# Substitutions in a minibinder against small nuclear ribonucleoprotein G

The target is small nuclear ribonucleoprotein G from Bilateria.

Target sequence: MSKAHPPELKKFMDKKLSLKLNGGRHVQGILRGFDPFMNLVIDECVEMATSGQQNNIGMVVIRGNSIIMLEALERV

Starting binder sequence: GRIIVRGPLFKLTLELDEQGNIDMLRIDAEDGSPPVLQKVVEEIREIAPLYGEEEERTLMRFADEIEAAQ

The two are predicted to dock like this:
Amino acid sequence: MSKAHPPELKKFMDKKLSLKLNGGRHVQGILRGFDPFMNLVIDECVEMATSGQQNNIGMVVIRGNSIIMLEALERV
Amino acid sequence: GRIIVRGPLFKLTLELDEQGNIDMLRIDAEDGSPPVLQKVVEEIREIAPLYGEEEERTLMRFADEIEAAQ
């Protein structure tokens, strides 16, 4: 799942995703847009701390090169 | 690390990784409403030239990425 198998992002539009980012960061949110380089626009984004704390960080744009893992939390 | 960039409509937060690379943009409308992405793009392009070369380039890149993602 990690690097050589990019998902087809169109089917994930408007779905809640879980993203693992560089530096051990983990966020979840709703996919609102993407480009060919996997730069993502995520809405209602929540940062998941390792302590179990959840921080609402709103709308974010995430650079594709920071994404280690992406999975849908809803059926596509 | 983080760099906060403010314009008339939005507070923009650039998050840095351990290596100093900017890998995420957080977008908060100052009035608390859901951000309208076209207006975010317009504001970024208006304010980016007021910053240093590296920040300007990064902000303009985010604007292009948002526009392409829509």

All structures and outcomes here are computed predictions, and none has been checked by experiment.

## Leu25Val

Q: What happens when Leu25Val shortens a side chain on the binder's third strand?

A: The variant is far inferior by the score. Leu25 pairs its backbone with target Val61 and rests against that residue, whereas the valine variant has no reliably predicted binding position. Leucine's reach or shape probably matters here. The starting binder remains the parent sequence.

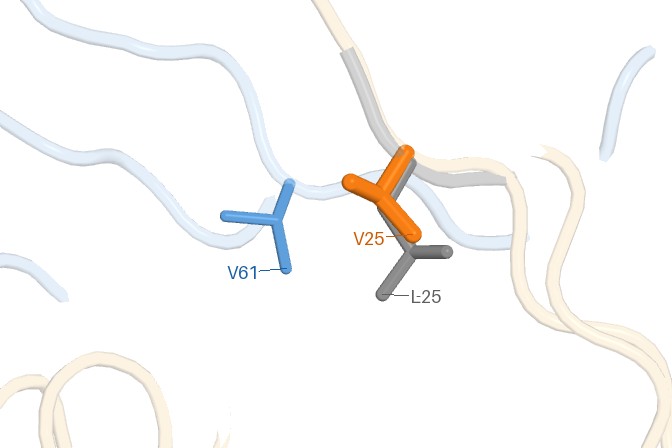
Leu25Val beside target Val61, with the old side chain in gray, the new one in orange and the target in blue. Dashes in these pictures mark polar contacts in a single prediction; the text counts only contacts that most of the models share.

## Arg26Glu/Phe62Tyr

Q: How does the binder fare with Arg26Glu/Phe62Tyr, in its third strand and second helix?

A: By the score it is far inferior, and the pair is dropped. In the parent sequence, Arg26 lies against target Ile57 and Val60, and Phe62 against target Val61 and Arg63. The variant cannot be placed with confidence. Either the reversed charge or the added hydroxyl could be responsible.

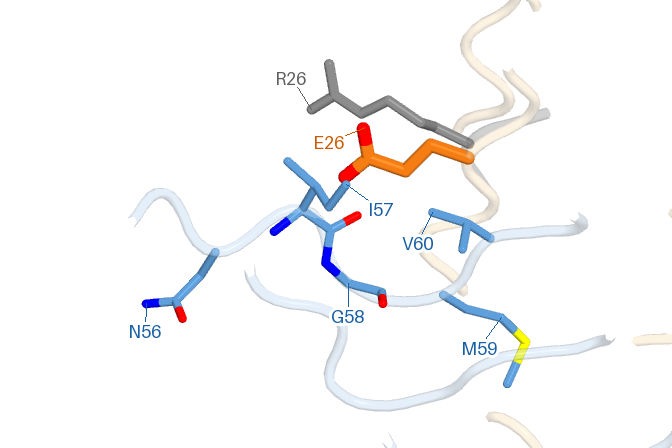
Arg26Glu near target Ile57, Met59 and Val60, with the variant laid onto the earlier design's pose.

## Gly32Lys

Q: What comes of Gly32Lys, which puts a long side chain in a binder loop?

A: This variant is far superior by the score and becomes the parent sequence. Gly32 has no steady contact, while Lys32 lies against target Met59, plausibly through the hydrocarbon part of its side chain.

Changes elsewhere may contribute. Target Arg63 gains salt bridges with binder Glu54 and Glu55 and a hydrogen bond with the backbone of binder Ile22. Meanwhile, binder Asp23 loses target Ser66, and binder Pro35 leaves target Met59.

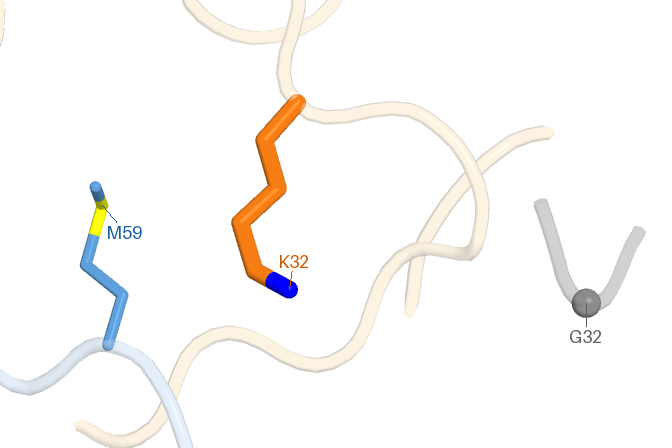
Gly32Lys beside target Met59, with the old binder laid onto the new pose.

## Asp23Leu/Arg26Lys

Q: What is the effect of Asp23Leu/Arg26Lys, both on the binder's third strand?

A: The result is far inferior by the score, so neither is kept. Leu23 retains the backbone pairing with target Arg63 and adds contact with target Ser66, but loses aspartate's salt bridge to target Arg25, which binder Glu15 takes up. Lys26 keeps arginine's contact with target Val60 and adds Ile57, but brings its positive charge near target Arg25. Repulsion may contribute, though the two effects cannot be separated.

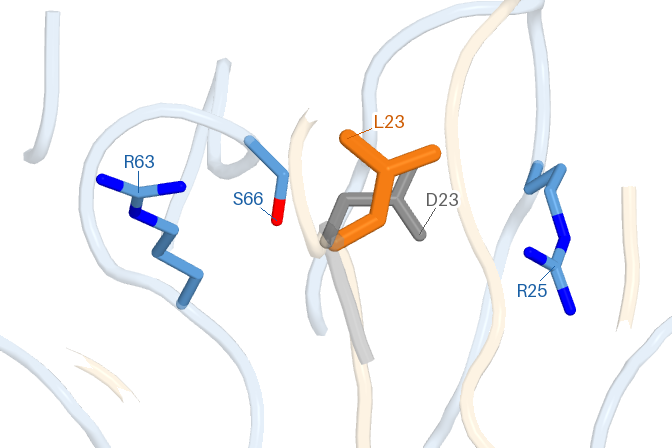
Asp23Leu with target Arg25, Arg63 and Ser66.

## Arg26Trp

Q: How does Arg26Trp alone do on that strand?

A: It proves far inferior by the score and is discarded. Binder Arg26 leans on target Val60, but with tryptophan no dependable complex is predicted. The rigid double ring may fit poorly where the flexible arginine lies.

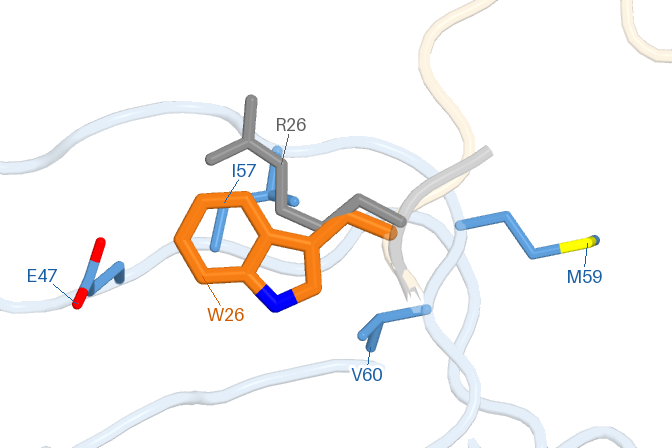
Arg26Trp with target Glu47, Ile57, Met59 and Val60.

## Glu65Asp

Q: What follows when Glu65Asp shortens an acidic side chain in the binder's second helix?

A: The variant is superior by the score and is carried forward. Glu65 touches target Gly33, Phe34, Asp35 and Val41 and hydrogen-bonds to the backbone of Phe34. Asp65 touches only target Asp35. Both acids sit close to that residue's negative charge, so the contacts do not explain the gain.

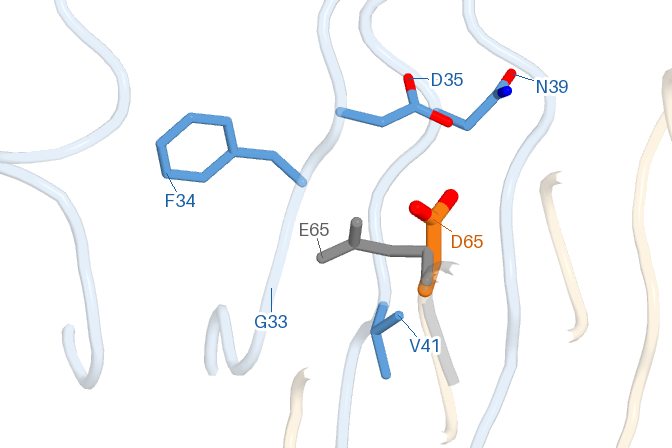
Glu65Asp with target Gly33, Phe34, Asp35, Asn39 and Val41.

## Thr58Trp/Phe62Tyr

Q: Where does Thr58Trp/Phe62Tyr, enlarging two side chains in the same helix, leave the binder?

A: It ends up far inferior by the score, and the parent sequence stands. Binder Thr58 hydrogen-bonds to target Arg63, and binder Phe62 nestles among target Asn39, Val61 and Arg63. The variant has no trustworthy placement, perhaps because of crowding. Both variants carrying Phe62Tyr fare badly, but neither isolates it.

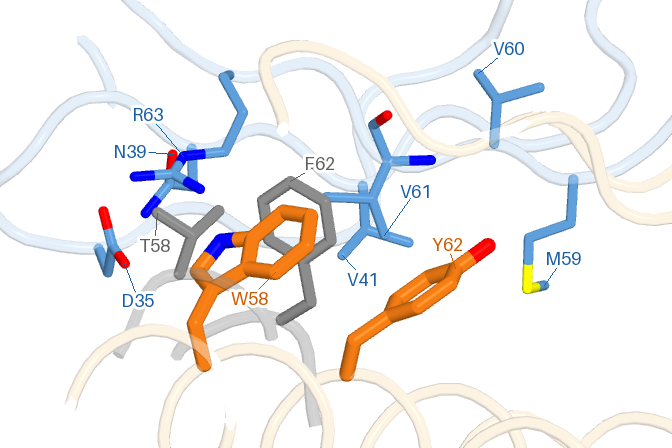
Thr58Trp/Phe62Tyr with nearby target residues, including Asn39, Val61 and Arg63.

## Leu25Tyr

Q: What does an aromatic ring do on the binder's third strand, in Leu25Tyr?

A: By the score the variant is far inferior, so leucine stays. Its contacts with target Val61 give way to an uncertain binding position. Since both the smaller valine and the larger tyrosine do poorly, this position seems to need a close match in shape.

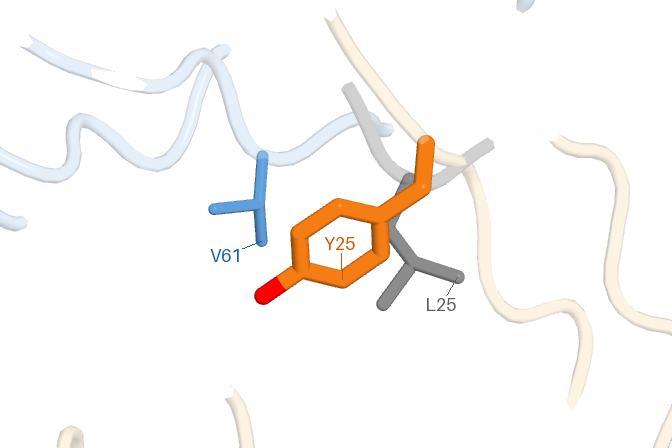
Leu25Tyr beside target Val61.

## Leu37Tyr

Q: How does the same exchange fare in the binder's first helix, as Leu37Tyr?

A: The score is about level, and the substitution is not adopted. Tyr37 rests on target Met59 as leucine does, although binder Lys32 loses its own contact there. This spot appears to have room for a ring.

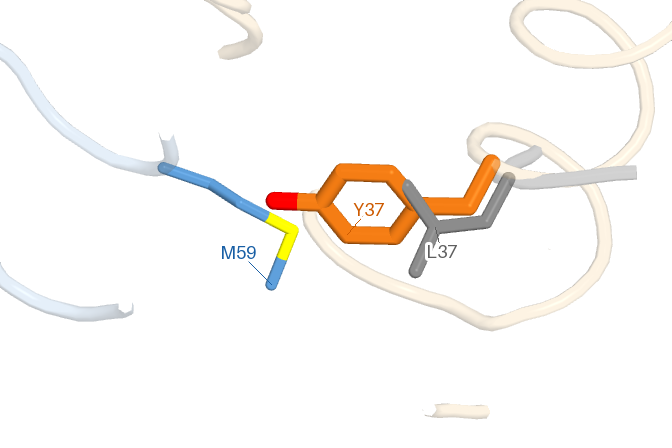
Leu37Tyr beside target Met59.

## Glu55Asn/Asp65Val

Q: What results from Glu55Asn/Asp65Val, which removes two negative charges from the binder's second helix?

A: Superior by the score, this variant becomes the parent sequence. Asn55 gives up glutamate's salt bridge to target Arg63 and has no steady contact. Val65 still touches target Asp35, now without a like charge, and also meets target Phe34 and Val41.

Elsewhere, binder Phe62 gains target Ile62, while binder Ile22 and Ala69 lose target Arg63 and Arg32, respectively. Less repulsion and more nonpolar contact at position 65 are a plausible explanation, but the gain can be assigned only to the pair.

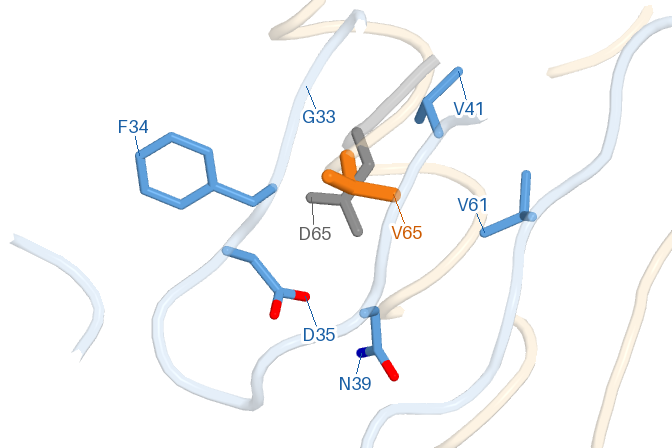
Asp65Val with nearby target residues, including Phe34, Asp35 and Val41.

## Pro34Lys

Q: What happens with Pro34Lys in the binder's first helix?

A: The variant is comparable by the score, and proline is retained. Neither residue makes lasting contact with the target, which probably explains why the added charge matters little.

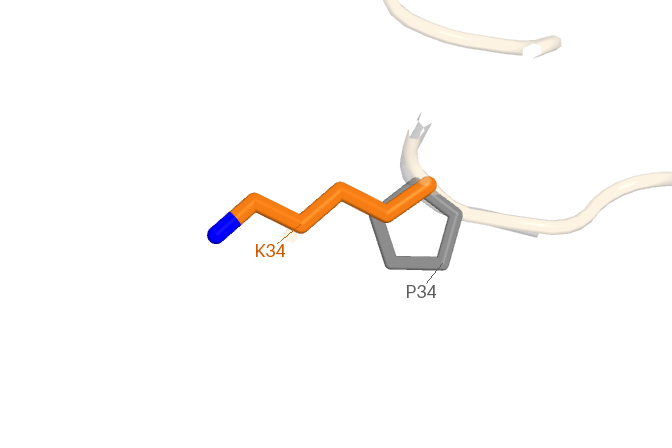
Pro34Lys, with no target residue close enough to be drawn.

## Met60Leu

Q: How does Met60Leu, a nonpolar exchange in the binder's second helix, compare?

A: The score is essentially unchanged, and the parent sequence stays. Neither methionine nor leucine steadily engages the target, and both generally suit a helix.

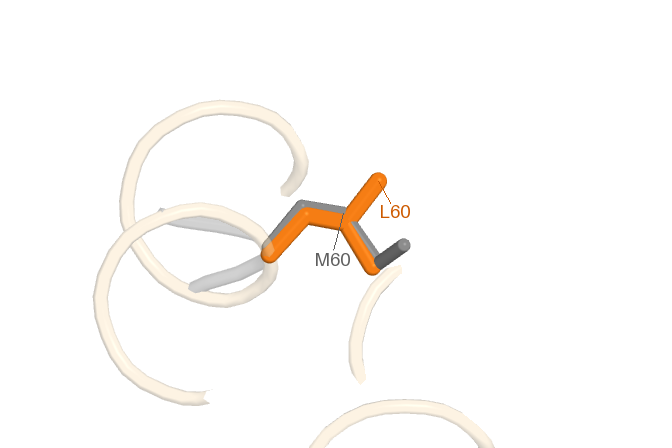
Met60Leu, with no target residue near enough to appear.

## Asp23Ile/Ile66Met

Q: What comes of Asp23Ile/Ile66Met, in the binder's third strand and second helix?

A: The variant roughly ties by the score and is not kept. Ile23 preserves the backbone pairing with target Arg63, and Met66 touches target Val61 as isoleucine does. The salt bridge to target Arg25 again passes from binder Asp23 to Glu15. This suggests that Asp23's charge is replaceable, and that its loss alone does not explain the Asp23Leu/Arg26Lys result.

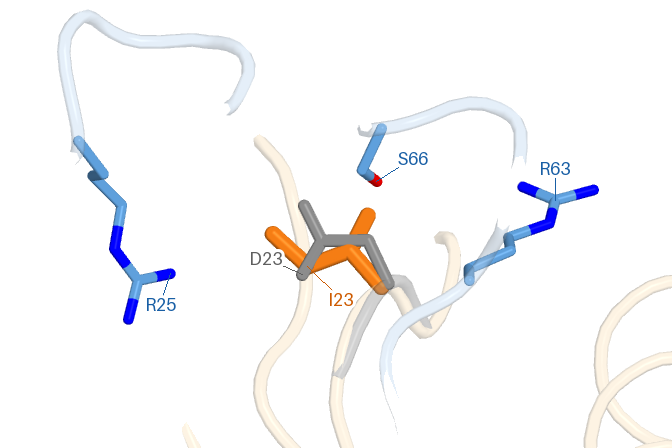
Asp23Ile with target Arg25, Arg63 and Ser66.

## Met24Gln/Ile27Phe

Q: What is the effect of Met24Gln/Ile27Phe on the binder's third strand?

A: The pair is far inferior by the score and is set aside. Met24 sits against target Val60 and Ile62, whereas the polar Gln24 only grazes target Leu21, Arg25, Val61 and Ile62. Phe27 keeps isoleucine's backbone pairing and contact with target Met59. However, binder Leu37 loses that methionine, and binder Phe62 loses target Ile62. Poorer nonpolar packing is a likely cause, and either substitution could contribute.

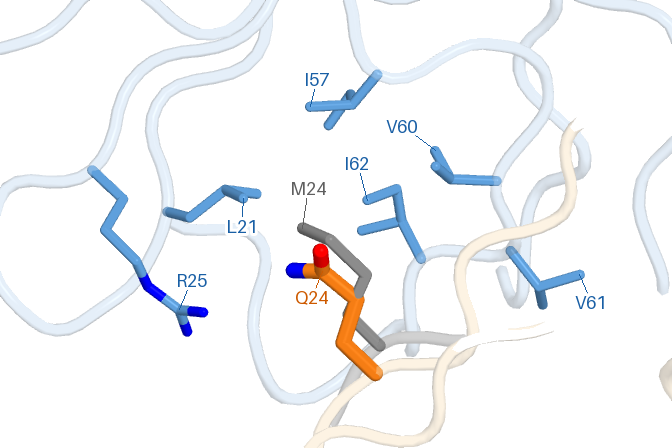
Met24Gln with target Leu21, Arg25, Ile57, Val60, Val61 and Ile62.

## Arg26Tyr

Q: How does the binder fare with Arg26Tyr on the same strand?

A: It is about equal by the score, and arginine stays. Both side chains lie against target Ile57 and Val60, so a positive charge seems unnecessary here. Tyrosine's single ring apparently fits where tryptophan's larger system does not.

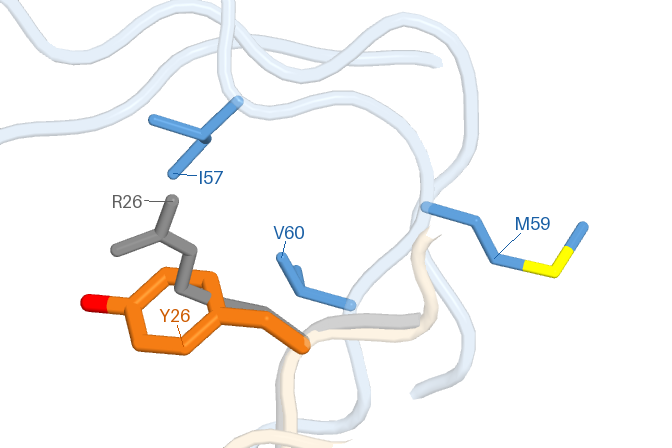
Arg26Tyr with target Ile57, Met59 and Val60.

## Lys32Arg

Q: What follows when Lys32Arg exchanges one basic residue for another in the binder's loop?

A: The score hardly moves, and lysine is retained. Arg32 keeps the contact with target Met59 and adds a salt bridge to target Asp43. The bridge brings no evident benefit, perhaps because water competes for both charges.

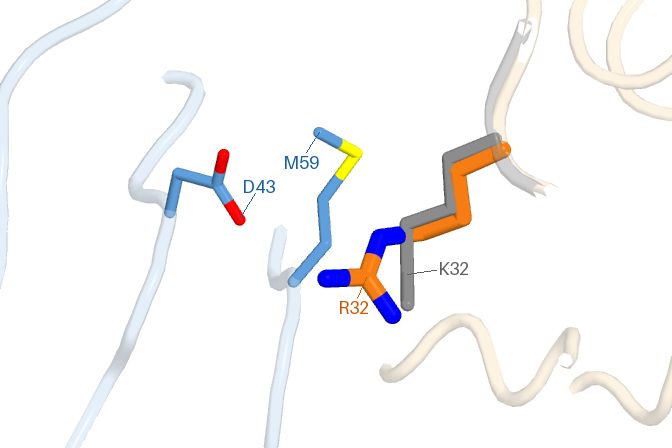
Lys32Arg with target Asp43 and Met59.

## Gly32Lys/Glu55Asn/Glu65Val

The best design overall carries Gly32Lys/Glu55Asn/Glu65Val, with position 65 passing through aspartate on the way. It is far superior to the starting binder by the score, and its interface is predicted with confidence.

Final binder sequence: GRIIVRGPLFKLTLELDEQGNIDMLRIDAEDKSPPVLQKVVEEIREIAPLYGEENERTLMRFADVIEAAQ

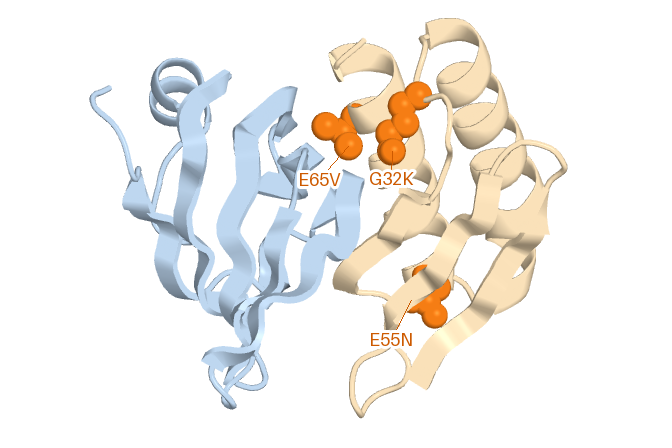
The whole final complex, with the target pale blue, the binder pale orange and the side chains that differ from the start as orange spheres.

The predictions favor a binder strand whose residues 23, 25 and 27 pair with the backbone of target Arg63, Val61 and Met59. Along it, they favor leucine at 25, methionine at 24 against target Val60 and Ile62, and isoleucine at 27. Position 26 accepts arginine or tyrosine over target Ile57 and Val60. Around target Met59, they favor lysine or arginine at binder position 32 and accept leucine or tyrosine at 37.

On the binder's second helix, the favored design holds target Arg63 with the acidic Glu54 and the polar Thr58, and rests Arg61 against target Phe37. Nonpolar Phe62 and Ile66 cover target Val61. The uncharged Val65, favored together with Asn55, sits beside target Phe34, Asp35 and Val41.

The predictions disfavor binders with valine or tyrosine at 25, tryptophan at 26 or glycine at 32. They also disfavor Arg26Glu/Phe62Tyr, Asp23Leu/Arg26Lys, Thr58Trp/Phe62Tyr and Met24Gln/Ile27Phe, each judged only as a pair.